Scientist: This site on a Trypanosoma haloacid dehalogenase-like hydrolase mixes greasy side chains with charged ones. How can a 65-residue minibinder cover the first kind while satisfying the second?

The target is: MGDRVGVSFDLVGTLLAVRRSAGYQYGCDLLRFLARKGLQFPAMDERDLEASFKRSMKSEISKSRKVWMENGLGDGEEMPLGGVAPEEVLSFWYRVVDGTFDREGNFCHQDEAMMSAVEEVRQGEDWREFIENTLRRFSTPEPYCWLPEALPTLRALKQWRENDVPPGVCCDPPTLVSNTDSRLVAVIGEMLKDQGETDLLGELFFADAVGAAKPSPQGIIASCKKCGVTSMLHWIHIGDEDEDRVAAARAGCNFLLCSPTKGPVWSELLAKLQEICDSAQSAGQRP

The starting binder is: MKISDEELDKMSVDELFDLFFEHGFRFNSFKFQLMQRLRRFFKHDDDFDDDDEEFLKAILRRILN

Folding the sequences together gives this model.
Amino acid sequence: MGDRVGVSFDLVGTLLAVRRSAGYQYGCDLLRFLARKGLQFPAMDERDLEASFKRSMKSEISKSRKVWMENGLGDGEEMPLGGVAPEEVLSFWYRVVDGTFDREGNFCHQDEAMMSAVEEVRQGEDWREFIENTLRRFSTPEPYCWLPEALPTLRALKQWRENDVPPGVCCDPPTLVSNTDSRLVAVIGEMLKDQGETDLLGELFFADAVGAAKPSPQGIIASCKKCGVTSMLHWIHIGDEDEDRVAAARAGCNFLLCSPTKGPVWSELLAKLQEICDSAQSAGQRP
Amino acid sequence: MKISDEELDKMSVDELFDLFFEHGFRFNSFKFQLMQRLRRFFKHDDDFDDDDEEFLKAILRRILN
């Protein structure tokens, strides 16, 4: 009974990251694939792999743009985010991974033996399966990690929620508000289970379930309603991108920017929580 | 909501992206995800060009008109 405060987090770039980088992950899968074919190579340079991945990504975006413009954008039927990935989405990512290892375009700065081996296996029968398996791995916890400050902050918030809130204040487990699709529900669930703790996170609001994506405020508003928070001034949304900041502003709640390489820092979150609690009591509201 | 070519031509790239992300969720989830990637190129890389901007405007004309 009393004032309710609440917190929501973005997911990727705030709590989780792809371990090292997407290019790195693709490179690890490639080395394992080559090893199964009897071809052993040393680890590839992470920066070169990430650069190859980014070049492939931009190239595929540009190709998709050209096709859409040529076809009058007619292929852009309305579809919600999440759920089963359409064939168009799977085909796009297939081409991004394939292009990451295309010698004539993006895949450079490797020794000649590596580049020749990759060129040969790309023509083989198993190449499609390699890419499809690589993409499937991104629906598992394996390529992800917690950002360095994410777990310490979630644990400190749990301790604060359970033991250190001011008298008359309640705070539920924090929610997620993410523009990613609901396939990551299983990923975050497994990663939390590995920690062996309960109530680090509450309800998960992915854009496909909410029916709106940030910078829309709807996911944040849904979080507040779920947690029974009656004033948006008692809510803090935490994220690493402009979409998070704008969504929070439109919702009328507090925003805390975090580093996409470190994650949310507890001392900064605590300071915001303290300001909210102090302000609510100073305003003369009934305790 | 209707929007004219003149109104779009006056908008900054940030304003065009903000308008897209307000309305584009209903357009197509794949295109929405690609535009998120494209915005990152604009903000963090020099690899955002006039063709990308015209594409963004074309999408906005489609979803708002």
């Amino acid at each position: 009974m009393g004032d309710r405060v609440g917190v929501s987090f973005d997911l990727v770039g705030t709590l989780l990251a792809v371990r090292r980088s997407a290019g790195y992950q693709y490179g690890c899968d490639l080395l394992r694939f080559l090893a199964r074919k009897g071809l052993q190579f040393p680890a590839m340079d992470e920066r070169d792999l990430e650069a190859s991945f980014k070049r492939s990504m931009k190239s595929e975006i540009s190709k998709s743009r050209k096709v859409w413009m040529e076809n009058g954008l007619g292929d852009g039927e309305e579809m919600p985010l999440g759920g089963v990935a359409p064939e168009e989405v799977l085909s796009f990512w297939y081409r991004v991974v394939d292009g990451t290892f295309d010698r004539e375009g993006n895949f450079c700065h490797q020794d000649e033996a590596m580049m020749s081996a990759v060129e040969e296996v790309r023509q083989g029968e198993d190449w499609r399966e390699f890419i499809e398996n690589t993409l499937r791995r991104f629906s598992t916890p394996e390529p992800y990690c917690w950002l360095p400050e994410a777990l310490p902050t979630l644990r400190a918030l749990k301790q604060w929620r359970e033991n250190d809130v001011p008298p008359g204040v309640c705070c539920d487990p924090p929610t997620l508000v993410s523009n990613t699709d609901s396939r990551l529900v299983a990923v975050i669930g497994e990663m939390l289970k590995d920690q062996g703790e309960t109530d680090l996170l509450g309800e998960l609001f992915f854009a496909d379930a909410v029916g709106a994506a940030k910078p829309s405020p709807q996911g944040i508003i849904a979080s507040c309603k779920k947690c029974g928070v009656t004033s948006m001034l008692h809510w803090i949304h935490i994220g690493d991108e402009d979409e998070d900041r704008v969504a929070a502003a439109r919702a009328g709640c507090n925003f805390l920017l975090c580093s996409p390489t470190k994650g949310p820092v507890w001392s900064e979150l605590l300071a915001k929580l303290q300001e909210i609690c102090d302000s609510a009591q100073s305003a003369g509201q009934r305790p | 909501m209707k929007i004219s070519d003149e109104e779009l031509d006056k908008m900054s790239v940030d304003e065009l992206f903000d308008l897209f992300f307000e309305h584009g969720f209903r357009f197509n989830s794949f295109k929405f995800q690609l535009m998120q990637r494209l915005r990152r190129f604009f903000k963090h890389d020099d690899d955002f060009d006039d063709d990308d901007e015209e594409f963004l405007k074309a999408i906005l004309r489609r979803i708002l008109n």

Colleague: We can compare each binder mutant with the incumbent, the best design so far. Every structure, gain, loss and tie here is a computational estimate, not a measurement.

Scientist: What does Phe25Asp with Phe32His do to affinity?

Colleague: It sharply reduces predicted affinity. Phe25 rests against target Ala207, Gly211 and Ala212, and Phe32 against target Ala213. With both made polar, no reliable binding geometry emerges.

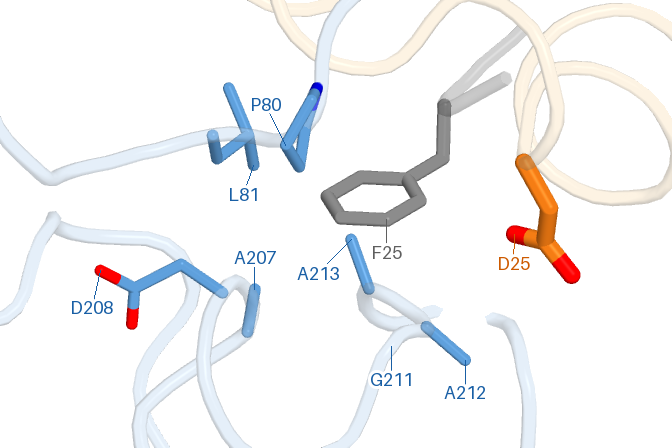
Phe25Asp overlaid on the incumbent's pose, old side chain gray and new orange, with target residues including Ala207 and Ala212 in blue. Throughout, dashed lines are the polar contacts of just the one model drawn; only those that persist from model to model count as bonds in the text.

Scientist: Does Ser29Gly gain or lose affinity?

Colleague: It loses heavily in the prediction. Ser29 only grazes target Met79, yet the mutant cannot be placed reliably. Glycine may loosen the start of binder helix 3.

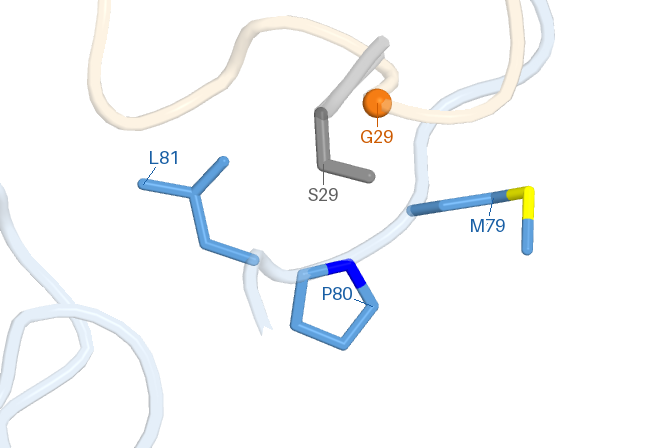
Ser29Gly overlaid near target Met79, Pro80 and Leu81.

Scientist: With Phe48Tyr, does the binder become less sticky?

Colleague: Yes, it is predicted to. Either ring only brushes target Lys58, but the binder shifts and its Phe30 leaves target Trp68. The local contacts don't explain why.

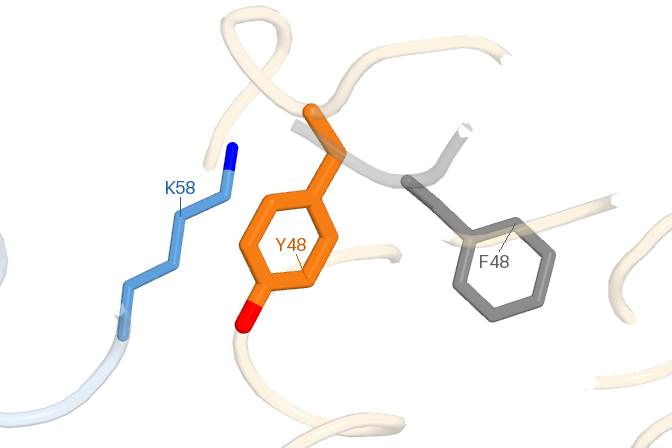
Phe48Tyr beside target Lys58.

Scientist: Does Phe32His with Phe41Leu still hold on as well?

Colleague: No, its modelled hold is far weaker. The original rings cover target Ala213 and Met57, respectively, and the mutant has no dependable pose. Either change could be responsible.

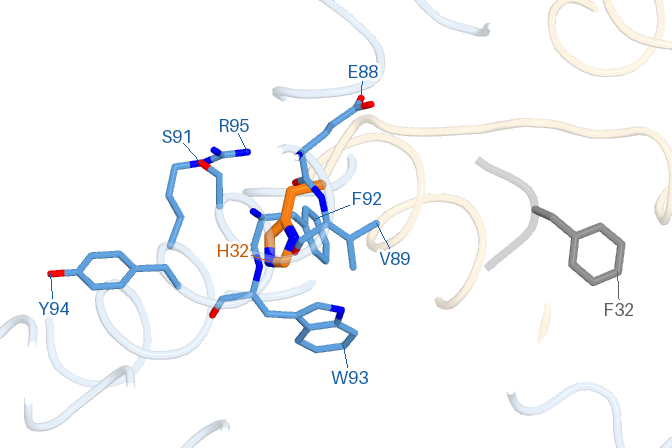
Phe32His overlaid, with target Glu88, Phe92 and Trp93.

Scientist: Is the mutant with Leu34Ile, Leu38Tyr, Phe41Leu and Ile59Val predicted to bind more strongly?

Colleague: Yes, it appears stronger, and all four carry forward. Ile34 keeps target Trp68 and Phe92 and adds Ile61. Tyr38 still lies against target Lys58, now hydrogen-bonding to it and reaching Ile61. Leu41 trades target Met57 for Phe53 and a backbone hydrogen bond with Lys54, while Val59 keeps target Leu73.

Salt bridges also form to target Asp240, Glu241 and Lys54, though binder Phe21 and Phe30 lose some packing. Tyrosine plausibly suits lysine's greasy stem and polar tip, but no single change can take credit.

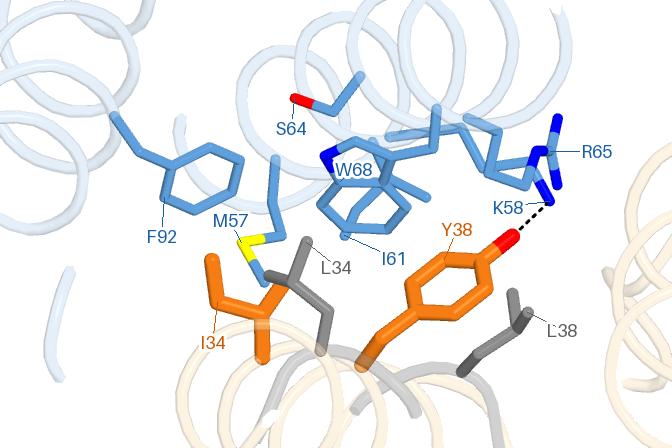
Leu34Ile and Leu38Tyr among target Lys58, Ile61, Trp68 and Phe92.

Scientist: What does Phe30Trp do to affinity?

Colleague: It raises predicted affinity and joins the incumbent. Phenylalanine contacts target Glu88, Val89 and Phe92; tryptophan keeps Val89 and moves onto Val84, Ala85 and Pro86. The larger ring probably covers this nonpolar loop better. Binder Gln33 gains a hydrogen bond to target Asn179's backbone, while binder Ile34 and Phe55 lose some packing.

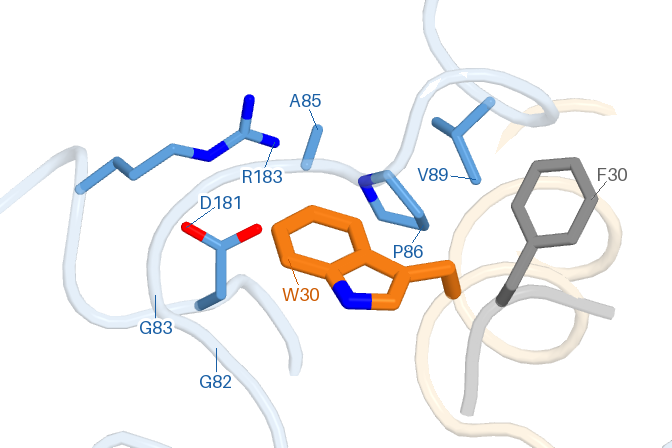
Phe30Trp beside target Ala85, Pro86 and Val89.

Scientist: Does combining Asn28Thr, Phe32Glu, Tyr38His and Arg62Val gain or lose affinity?

Colleague: It loses a great deal of computed affinity, leaving no credible pose. The original residues supply hydrogen bonds to target Glu77 and Lys58, packing against Ala213 and a salt bridge with Asp75, so several supports change at once.

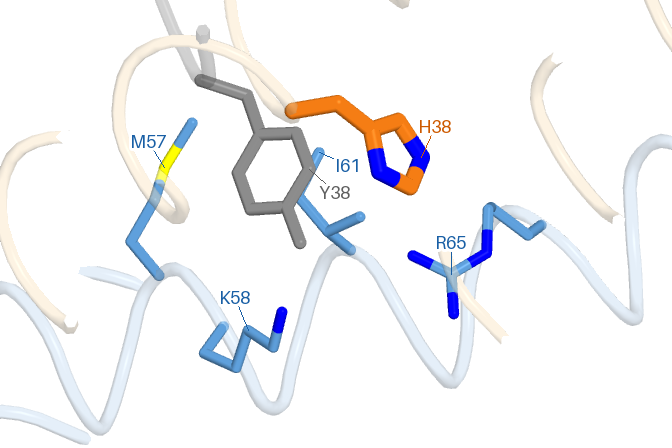
Tyr38His overlaid near target Lys58 and Ile61.

Scientist: With Lys31Pro and Asp51Glu, is the binder less sticky?

Colleague: Yes, far less in the prediction, with no settled placement. Lys31 lies against target Trp68 and pairs with Glu88, whereas Asp51 hardly meets target Arg65. Proline removes a charge and may distort helix 3, though its effect isn't isolated.

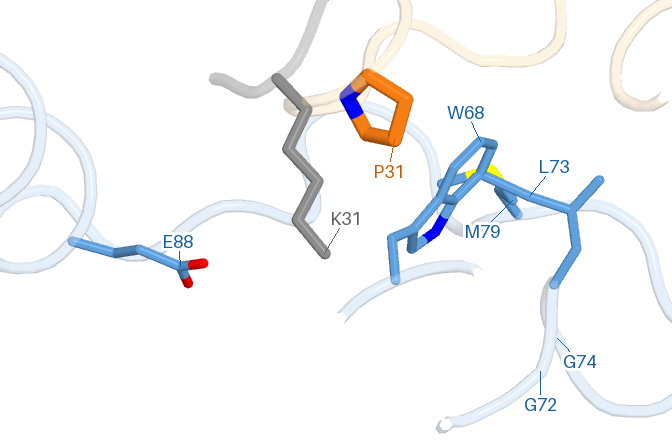
Lys31Pro near target Trp68 and Glu88.

Scientist: Does Gln33His with Phe48Tyr hold on as well as the incumbent?

Colleague: No, its expected hold is much poorer and its position uncertain. Histidine may miss Gln33's hydrogen bond to target Asn179, but Phe48Tyr, near target Lys58, is already unfavorable alone in the starting binder.

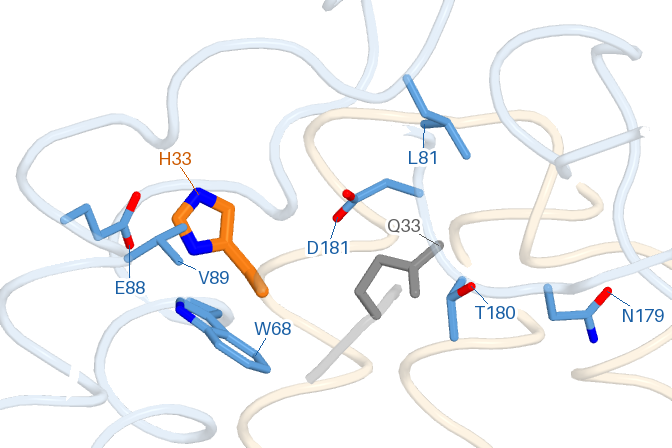
Gln33His overlaid near target Asn179 and Thr180.

Scientist: Is Phe42Met predicted to bind more strongly?

Colleague: No, it appears comparable, so Phe42 stays. Methionine keeps target Lys54 and Lys58 but drops Met57. Binder Gln33 loses its hydrogen bond, while binder Asp49 gains a salt bridge with target Lys58, perhaps compensating.

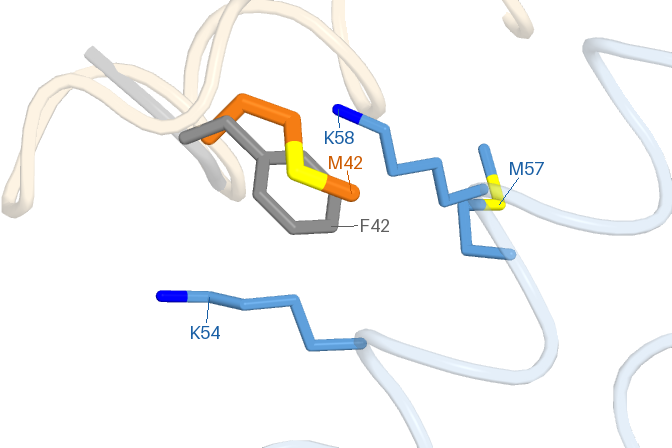
Phe42Met beside target Lys54, Met57 and Lys58.

Scientist: What does Phe25Ala do to affinity?

Colleague: It leaves predicted affinity about the same and isn't kept. Alanine loses target Met79 but retains Gly211 and Ala212, suggesting the ring is dispensable here.

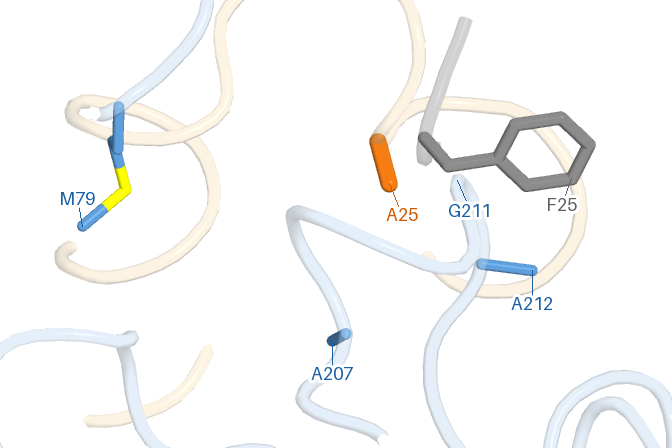
Phe25Ala near target Met79, Gly211 and Ala212.

Scientist: Does Leu41Ile with Asp45Trp gain or lose affinity?

Colleague: The computed loss is large, with no trustworthy pose. Leu41 nestles against target Phe53 and Met57, and Asp45 pairs with target Lys54. Tryptophan cannot make that salt bridge, and isoleucine's branching may fit poorly.

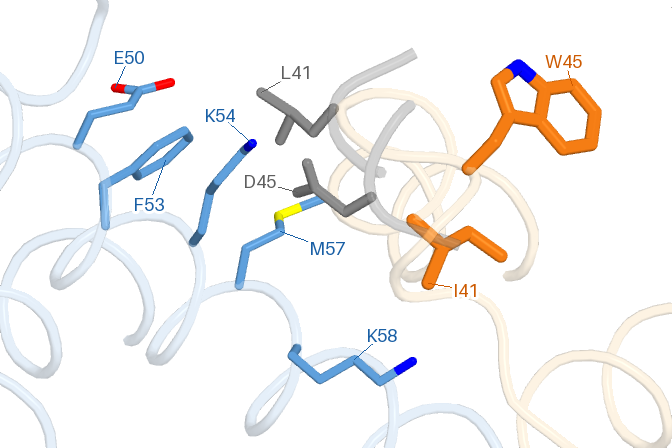
Leu41Ile and Asp45Trp overlaid near target Phe53, Lys54 and Met57.

Scientist: Does Gln36Asn make the binder less sticky?

Colleague: No, it is modelled as about equally sticky, and Gln36 stays. The shorter amide loses steady contact with target Asn179, so that packing probably matters little.

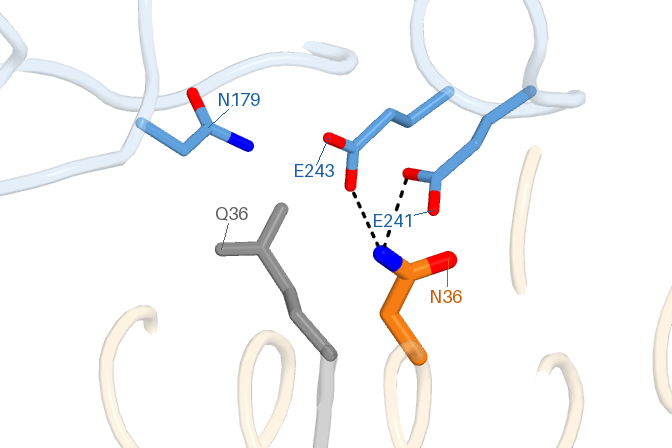
Gln36Asn with target Asn179, Glu241 and Glu243.

Scientist: Does Phe27Met still hold on as well?

Colleague: Yes, about as well in the prediction, leaving the incumbent unchanged. The ring leans on target Leu73, whereas methionine merely skims Gly74 and Asp75, apparently at little cost.

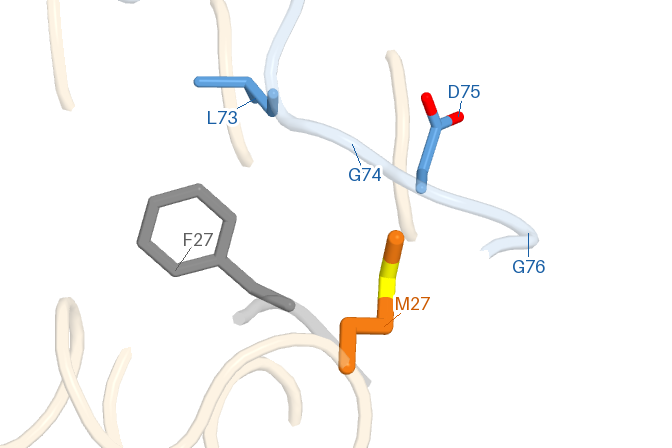
Phe27Met beside target Leu73, Gly74 and Asp75.

Scientist: Is Phe25Val with Phe48Asn predicted to bind more strongly?

Colleague: No, it appears far weaker, with no convincing pose. Phe25 contacts target Met79, Gly211 and Ala212, but its tolerance of alanine casts suspicion on Phe48Asn. Phe48 scarcely reaches target Lys58, so it might instead support the binder's fold.

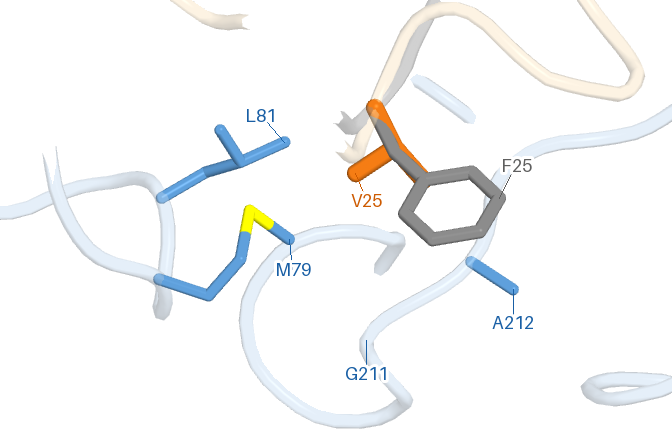
Phe25Val overlaid near target Met79, Gly211 and Ala212.

Scientist: What does Phe25Asp with Ser29Gly do to affinity?

Colleague: It raises predicted affinity, and both carry forward. Asp25 gives up the ring's packing and lightly touches target Ser216 and Arg250. Gly29 grazes target Met79, where serine has no steady contact, and binder Phe55 regains target Leu73.

Attraction to Arg250 may help, but these light contacts explain little. Both changes occur in far poorer mutants of the starting binder, so their value seems to depend on each other or on the intervening changes.

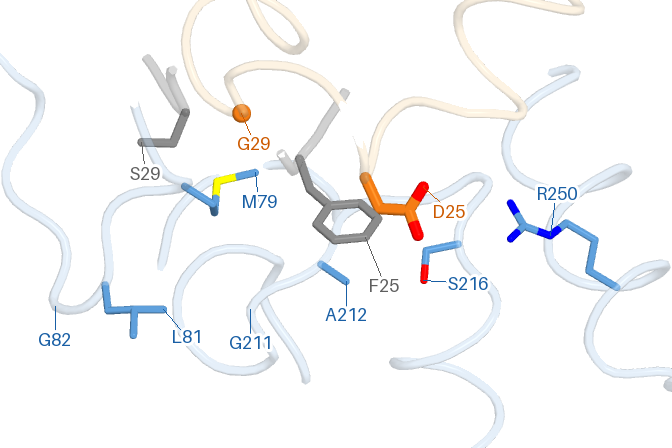
Phe25Asp and Ser29Gly with target Met79, Ser216 and Arg250.

Scientist: Does combining Asn28Arg, Phe32Ile, Leu41Trp and Phe55Glu gain or lose affinity?

Colleague: Predicted affinity falls steeply, and no reliable pose remains. In the incumbent, Asn28 hydrogen-bonds to target Glu77, Phe32 and Leu41 cover nonpolar patches, and Phe55 spans target Arg65, Trp68, Met69 and Leu73. Glutamate probably suits that largely greasy surface poorly, but all four changes could contribute.

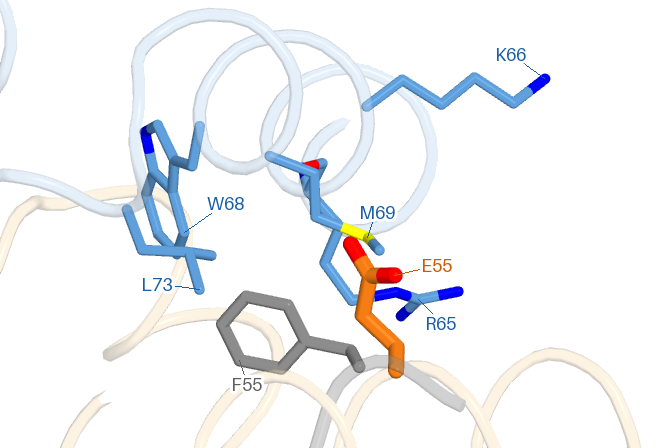
Phe55Glu overlaid near target Arg65, Trp68, Met69 and Leu73.

Scientist: Which design comes out best overall?

Colleague: The one carrying Phe25Asp, Ser29Gly, Phe30Trp, Leu34Ile, Leu38Tyr, Phe41Leu and Ile59Val. It is predicted to bind far better than the start, with a confidently modelled interface.

Its sequence is: MKISDEELDKMSVDELFDLFFEHGDRFNGWKFQIMQRYRRLFKHDDDFDDDDEEFLKAVLRRILN

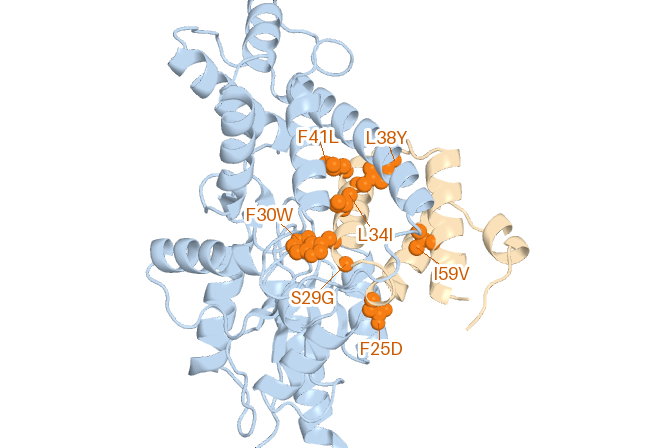
The final complex, with the target pale blue, the binder pale orange and side chains that differ from the start as orange spheres.

Scientist: So what does this target want from a binder?

Colleague: The predictions favor a hydrophobic face on helix 3. That means tryptophan at 30 for the target's Ala85 and Pro86, phenylalanine at 32 for Ala213 and Pro215, and aliphatic side chains at 34 for Trp68 and Phe92 and at 41 for Phe53 and Met57. Binder Tyr38 combines packing with a hydrogen bond to target Lys58, while binder Phe55 and Val59 cover target Leu73 from helix 4. Only Trp30's benefit is isolated.

Around that face, they favor complementary polar groups: binder Lys31 for target Glu88, Arg40 and Lys43 for target Glu241, Asp45 for target Lys54, Asp52 for target Lys58 and Arg65, and Arg62 for target Asp75, with hydrogen-bonding amides at binder positions 28 and 33.

Binder positions 25, 27, 36 and 42 each tolerate a substitution, though Asp25 and Gly29 are favored only as a pair in the improved design. The predictions discourage replacing Phe48, despite its slight contact. They also discourage replacing Phe32, or putting proline at 31, tryptophan at 45 or a charge at 55, although those warnings rest on combined changes.